The target was Tetratricopeptide repeat protein 32-like, from Deuterostomia.

Target sequence: MDLKDLFRQAEQEFASQNFETAEKLYTEFIGGCGRPKGEGGEVKDIDPERTSDLVTAYNNRGQIKYLRVDFDEAVEDYTTAIGVAPDVAVPYYNRGQIHYRLGRFDAAIADFTKALELQPDFPDAHINREQTLSDKQKRDQGFNTSDWKSEGS

Starting minibinder: MFEKILNAPNMSLKQLMELLIEIGDEEVMEEIKGMSDEEKSTVLAKYFFRIALKSGLIDDEFKPQ

Backbone model:
Amino acid sequence: MDLKDLFRQAEQEFASQNFETAEKLYTEFIGGCGRPKGEGGEVKDIDPERTSDLVTAYNNRGQIKYLRVDFDEAVEDYTTAIGVAPDVAVPYYNRGQIHYRLGRFDAAIADFTKALELQPDFPDAHINREQTLSDKQKRDQGFNTSDWKSEGS
Amino acid sequence: MFEKILNAPNMSLKQLMELLIEIGDEEVMEEIKGMSDEEKSTVLAKYFFRIALKSGLIDDEFKPQ
Repeated sequence: MDLKDLFRQAEQEFASQNFETAEKLYTEFIGGCGRPKGEGGEVKDIDPERTSDLVTAYNNRGQIKYLRVDFDEAVEDYTTAIGVAPDVAVPYYNRGQIHYRLGRFDAAIADFTKALELQPDFPDAHINREQTLSDKQKRDQGFNTSDWKSEGS
Repeated sequence: MFEKILNAPNMSLKQLMELLIEIGDEEVMEEIKGMSDEEKSTVLAKYFFRIALKSGLIDDEFKPQ
């Protein structure tokens, strides 16, 4: 099967929320594009369109894993997407979300900040970074004291 | 309850444990017995996130490029 057809079908299954099938197709696409070390022995030249498809494949496979709450595996895919194209904002944003869910506020802020440096018009990254900064300030100041809990309210 | 689940990332381990007891999920309480505090925190963060997703409290289905 042509790699472009694999990718298109994966995108179609992902959009249809057929996540098991989409994950398999993205994995096949990824394996065909840039991982056959035993077949050629070297990293292939990646044209710009193929690079964009690879970043999307890793990012969307990461999102499937995120929705399954496979956080370590999702971080790995997002981090690999970053390695393929470190100037793409979305995988940083997505990795930052996992860090936030795990209470790793400094790591989340760093990823959201990088996403905003790359794409300043990214409303979700701005909102989530501000939320994380606020939560970090509360935790650092011990805002889990009674000052924030209204007694009898 | 749902407000606490949404705030889980900001909760201490003590607060997460109190919320777990309030929910009464005995299977998860048994699962985390004997884990370190870091392991408990990670398991509970994932647990509450899973509840939030299944309950429709968080809509994280797509963040496409």

All structures and outcomes here were computed, not measured, with each effect judged by comparing predicted interfaces.

## Variant 1: N10L

N10, in the binder's first helix, rested against target D135. With leucine in its place, predicted affinity climbed sharply. L10 kept the D135 contact and also reached target F105 and F143, so the gain probably came from covering these aromatic rings with a nonpolar side chain. This variant became the template, the best design so far and the base for further mutations.

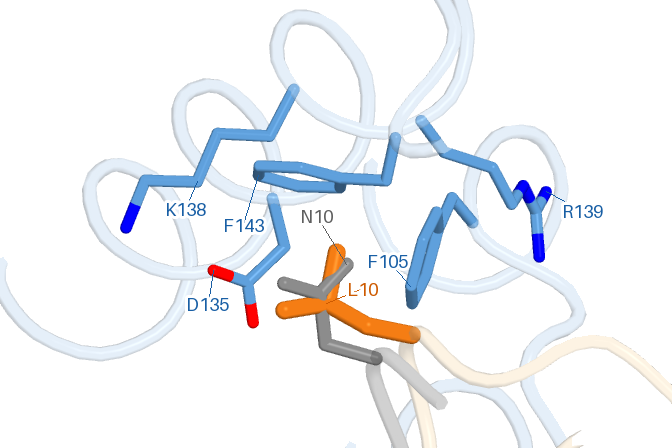
N10L beside target F105, D135 and F143, with the old side chain gray, the new one orange and target residues blue. These views use one predicted model apiece and draw its polar contacts as dashes; a bond that most other predictions lack is treated as absent in the text.

## Variant 2: F49V, R50E, P64L

In binder helix 4, F49 lay against target Y66, V69, F71 and R101, and R50 against V69, while the binder's loop residue P64 met target F14 and Q63. Scoring these mutations suggested much poorer binding. No reliable pose emerged. Valine may have been too small for the aromatic patch under F49, though the three effects could not be separated.

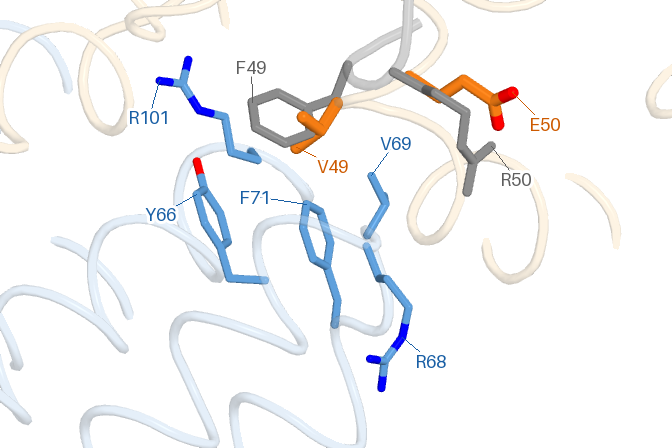
F49V and R50E laid onto the template's pose, near target Y66, V69, F71 and R101.

## Variant 3: Q15R, A45L, K63R

Binder Q15, in helix 2, grazed target F143; A45, in helix 4, sat on target L102; and K63, in the C-terminal loop, brushed target Q63. With all three enlarged, predicted binding came out far weaker than the template's. The binder could not be placed with confidence, leaving no contacts to explain why.

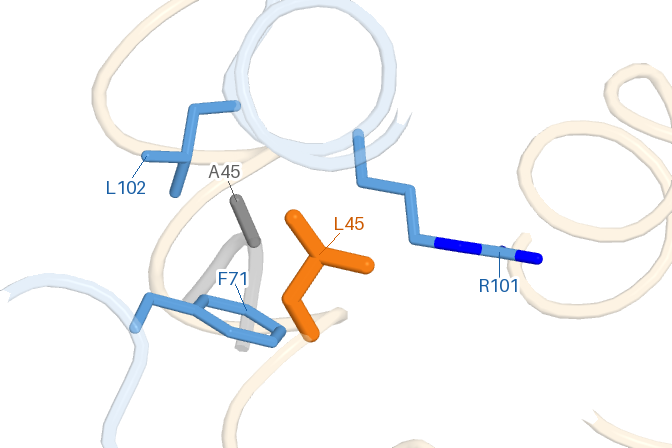
A45L with target F71, R101 and L102.

## Variant 4: F62P

The binder's loop residue F62 made only glancing contact with target Q63, Y66, Y93, Q97 and R101. Where proline replaced it, modelled affinity was roughly preserved. P62 settled against Q63 and Y66 as the pose shifted. Binder L10 gained target K138, binder M11 reached target W148, and binder K63 made a backbone hydrogen bond to target N59. The aromatic ring seemed dispensable, but the new contacts brought no net benefit, and the template kept F62.

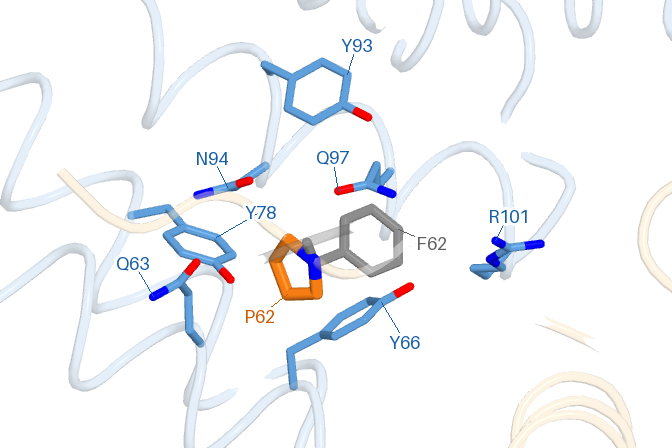
F62P among target Q63, Y66, Y93, Q97 and R101.

## Variant 5: A45K

This mutation put a long, charged side chain in helix 4, where A45 had touched target L102. The calculation pointed to much poorer binding. It gave no dependable pose, so the cause was unclear; lysine may have been hard to accommodate in this template.

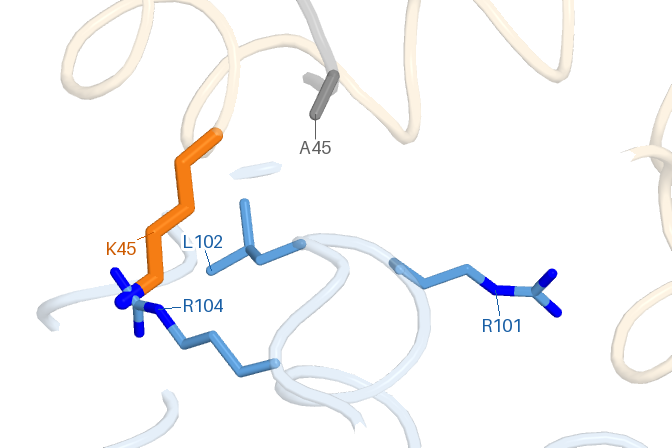
A45K overlaid on the template's pose, beside target R101, L102 and R104.

## Variant 6: K14E, F49I, I58V

Binder K14, in helix 2, had no consistent partner, F49 covered the patch around target Y66 and F71, and the loop residue I58 leaned on target R101. With these mutations, computed binding fell far below the template's. The complex had no well-defined arrangement. As in variant 2, losing the F49 ring was a plausible cause, but again it was not tested alone.

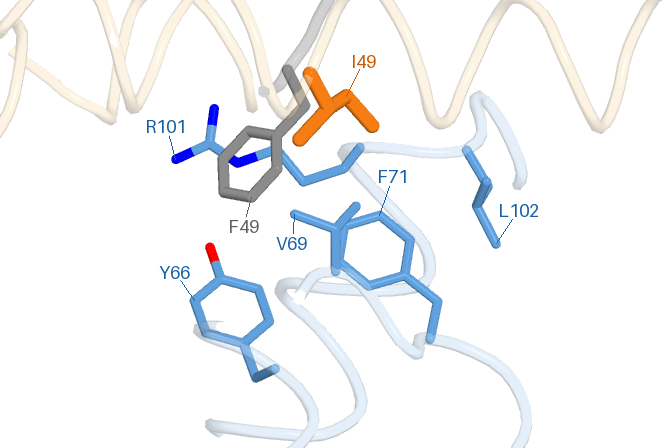
F49I placed on the template's pose, with target Y66, V69, F71 and R101.

## Variant 7: K46F

K46, in binder helix 4, lay along target V69 and F71. When it became phenylalanine, predicted affinity dropped steeply. No trustworthy pose remained. Although both partners are nonpolar, lysine's flexible carbon chain may have fitted against them in a way that a rigid ring could not.

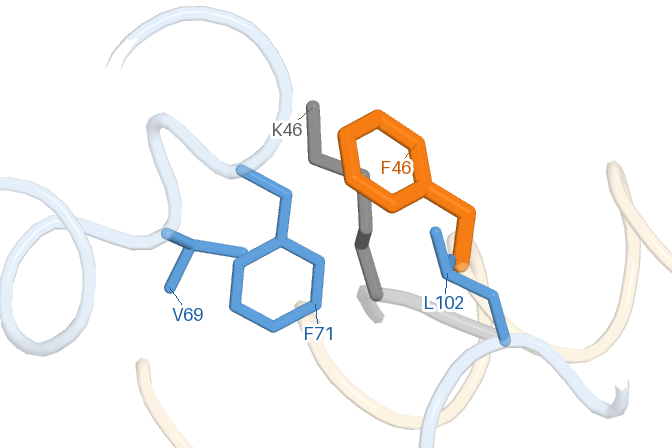
K46F next to target V69, F71 and L102.

## Variant 8: L10N, A45V, P64L

Binder L10 contacted target F105, D135 and F143, while A45 met target L102 and P64 met target F14 and Q63. Scoring the trio suggested a large loss of binding. In a shifted pose, N10 touched F105 and hydrogen-bonded to D135 but missed F143; V45 stayed on L102, and L64 kept only F14. Undoing variant 1 probably contributed, with the hydrogen bond a poor substitute for nonpolar packing, though the other mutations may also have cost something.

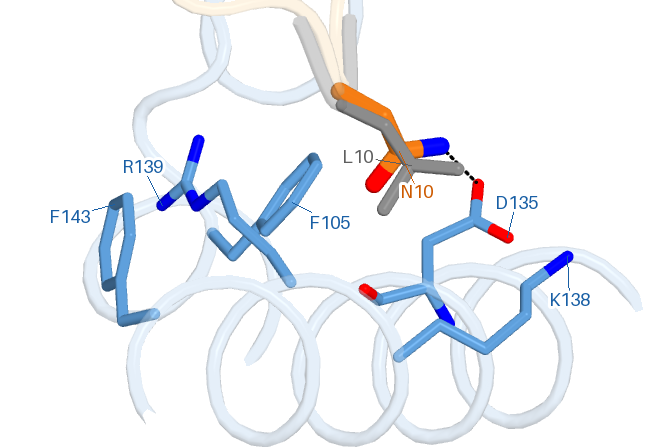
L10N with target F105, D135 and F143.

## Variant 9: L10Y

Tyrosine replaced the helix 1 leucine that lay on target F105, D135 and F143. Modelled binding came out far weaker than for the template. The binder's placement became uncertain. An aromatic ring might seem a natural partner for phenylalanines, but tyrosine was perhaps too long, or its hydroxyl too polar.

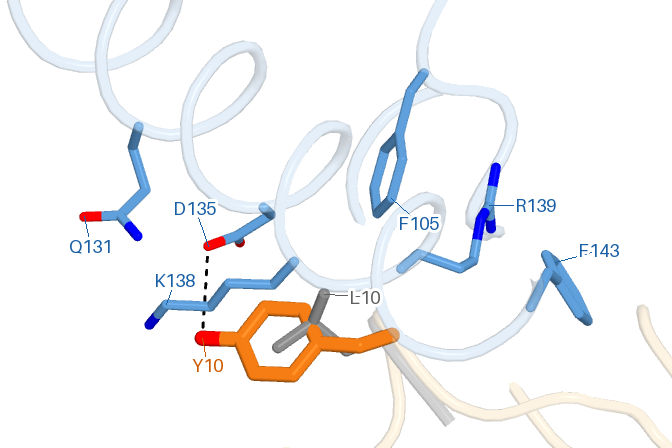
L10Y near target F105, Q131, D135 and F143.

## Variant 10: L10I

The same leucine, against target F105, D135 and F143, was exchanged for its isomer. With this change, predicted affinity declined. I10 retained those partners and binder K4 gained target W148, but binder P9 lost target R101. Branching closer to the backbone probably disturbed the neighboring packing, suggesting that shape mattered as well as hydrophobicity.

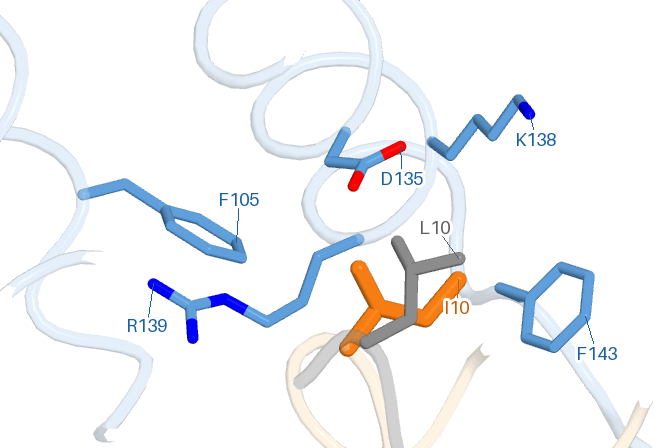
L10I beside target F105, D135 and F143.

## Variant 11: L10D

This mutation put a carboxylate where binder L10 had met target F105, D135 and F143. The prediction indicated much poorer binding. D10 lost the phenylalanines and sat close to the likewise negative D135, while binder P9 lost target R101. Charge repulsion probably compounded the loss of nonpolar packing.

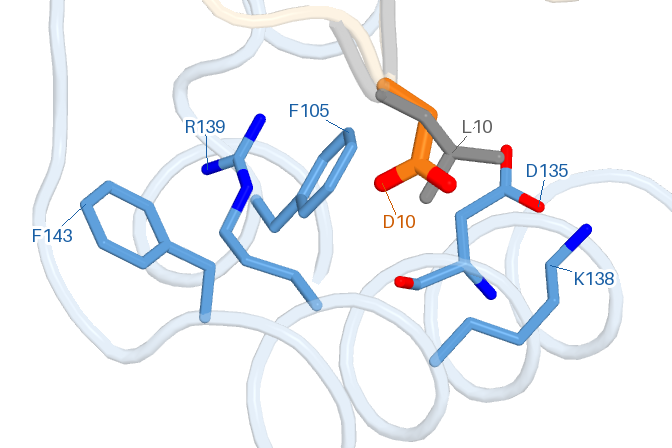
L10D with target F105, D135, K138 and F143.

## Variant 12: K46W, F49Y, K63Y

Binder K46 and F49 shared target V69 and F71, with F49 also reaching Y66 and R101, while binder K63 skimmed target Q63. With these mutations, expected binding was far weaker than the template's. No convincing pose was found. Crowding along helix 4 would be consistent with K46F, but no single mutation could be blamed.

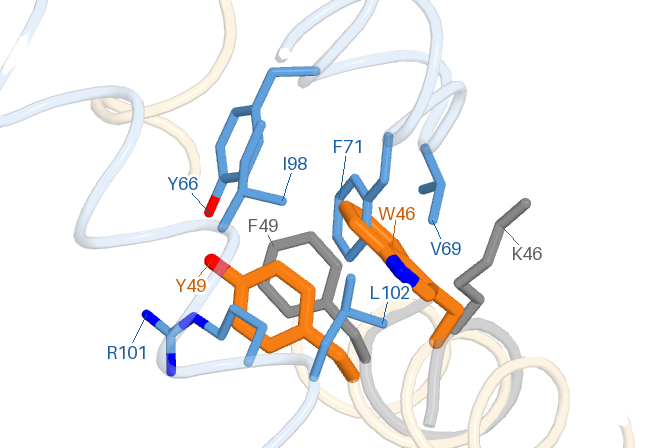
K46W and F49Y laid onto the template's pose, among target Y66, V69, F71 and R101.

## Variant 13: L10R, F62Q, K63Y

Binder L10 occupied the site formed by target F105, D135 and F143, whereas F62 and K63 lightly touched the surface around target Q63. Where all three were replaced, computed affinity plunged. The binding mode was unresolved. Arginine may have suited leucine's site poorly, like the other polar residues tried there, but the loop mutations confounded that reading.

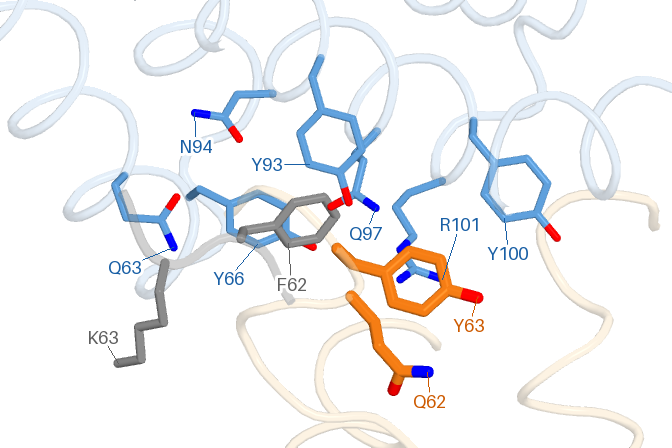
F62Q and K63Y overlaid on the template's pose, near target Q63, Y66, Y93 and Q97.

## Variant 14: A45K, F62P, K63I

Binder A45 rested on target L102, and the loop pair F62 and K63 made marginal contacts around target Q63. Scoring this combination suggested much better binding. The pose shifted, and K45 lay against L102 and hydrogen-bonded to its backbone, despite the nearby positive charge of target R139. P62 and I63 only grazed target Q63.

Alone, A45K had been very damaging and F62P neutral, and K63I had not been tried singly. The altered loop may have permitted a pose that accommodated lysine, although its sparse contacts did not show how. All three mutations joined N10L in the new template.

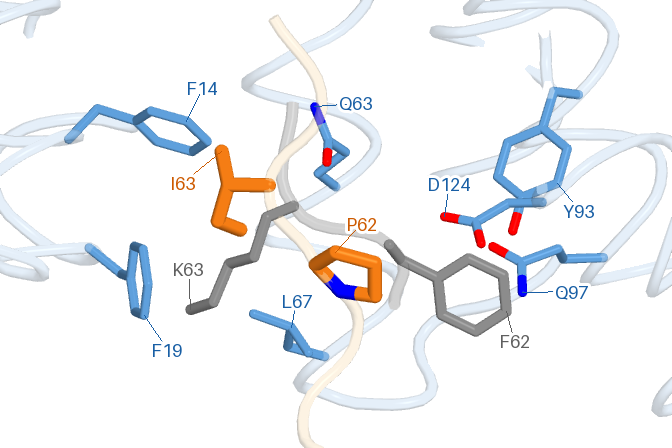
F62P and K63I with target F14, Q63, L67 and Y93.

## Variant 15: P9F

P9, in binder helix 1, nestled against target Y100, R101 and F105. With phenylalanine there, predicted binding came out far weaker than for the new template. The binder had no reliable position. Proline's compact ring or its restraint on the backbone may have been needed to seat this helix.

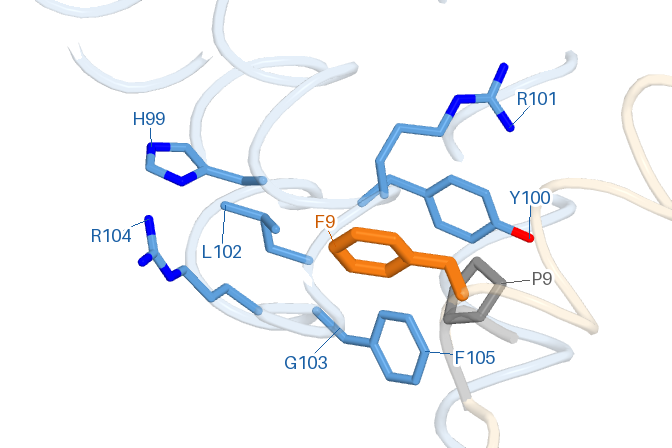
P9F placed on the template's pose, beside target Y100, R101 and F105.

## Variant 16: I63Q

The binder's loop residue I63 had only a faint contact with target Q63. When the isoleucine became glutamine, modelled affinity fell sharply. No clear pose survived. So slight a contact did not explain the loss; isoleucine may instead have helped shape the loop in this template.

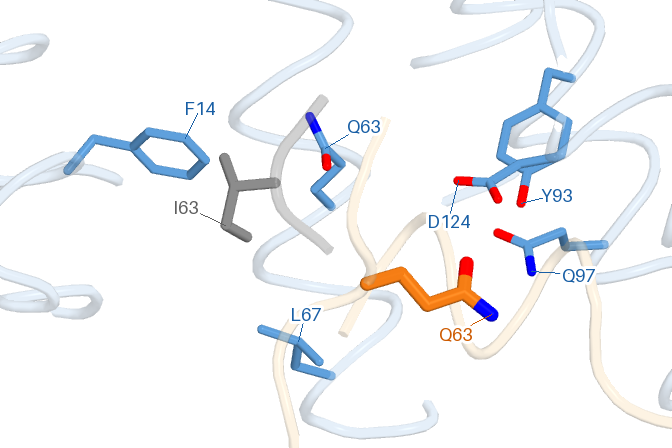
Binder I63Q laid onto the template's pose, near target F14, Q63, L67 and Y93.

## Variant 17: P64K

In this template, the binder's loop residue P64 had no persistent target contact. Scoring the lysine suggested essentially unchanged binding. K64 just brushed target V90, probably too peripheral a contact to matter, and the mutation was not kept.

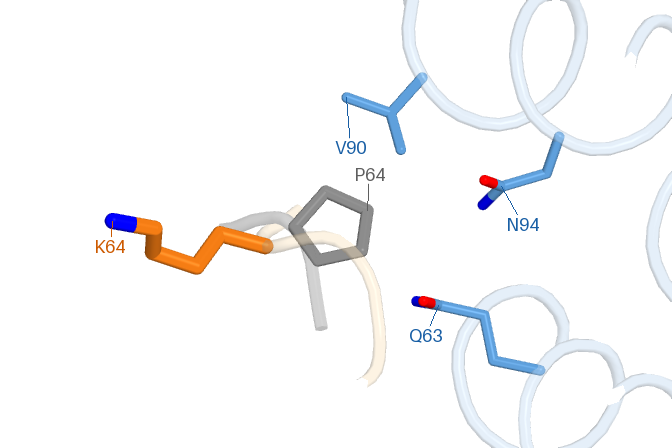
P64K with target Q63, V90 and N94.

## What the predictions favored

The best design was variant 14, carrying N10L, A45K, F62P and K63I. Its interface was confidently modelled, and it was predicted to bind far better than the starting minibinder.

Final sequence: MFEKILNAPLMSLKQLMELLIEIGDEEVMEEIKGMSDEEKSTVLKKYFFRIALKSGLIDDEPIPQ

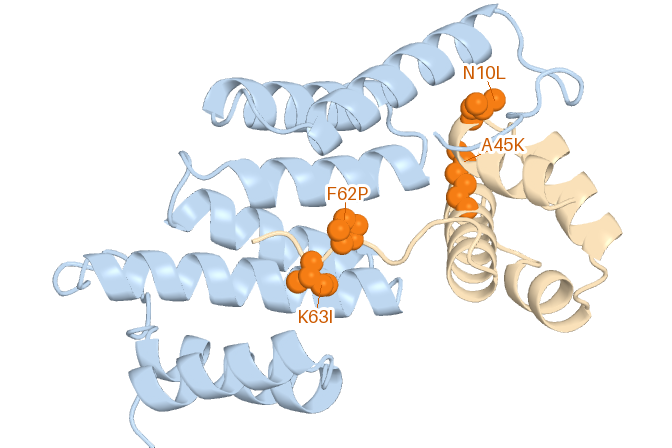
The final complex, with the target pale blue, the binder pale orange and side chains that differ from the start as orange spheres.

Binder helices 1 and 4 carried most of the interface. In helix 1, the predictions favored proline at 9, against target Y100, R101 and F105, and leucine at 10, against target F105 and F143. Isoleucine at 10 fared worse, and asparagine, aspartate and tyrosine much worse. Binder K4, N7 and, from helix 2, Q15 extended this surface over target F143 and W148.

In helix 4, they favored a flexible lysine at 46 on target V69 and F71, and retaining phenylalanine at 49 against target Y66, V69, F71 and R101, although F49 was only ever changed in combination. Lysine at 45, bonding to the backbone of target L102, was favored only alongside P62 and I63. The loop tolerated lysine at 64 but not glutamine at 63, despite touching little. The changes to avoid, on these predictions, were polar or charged residues at binder position 10, especially an acid beside target D135, and bulky aromatics at 9, 10 or 46, even where the facing target surface was itself aromatic.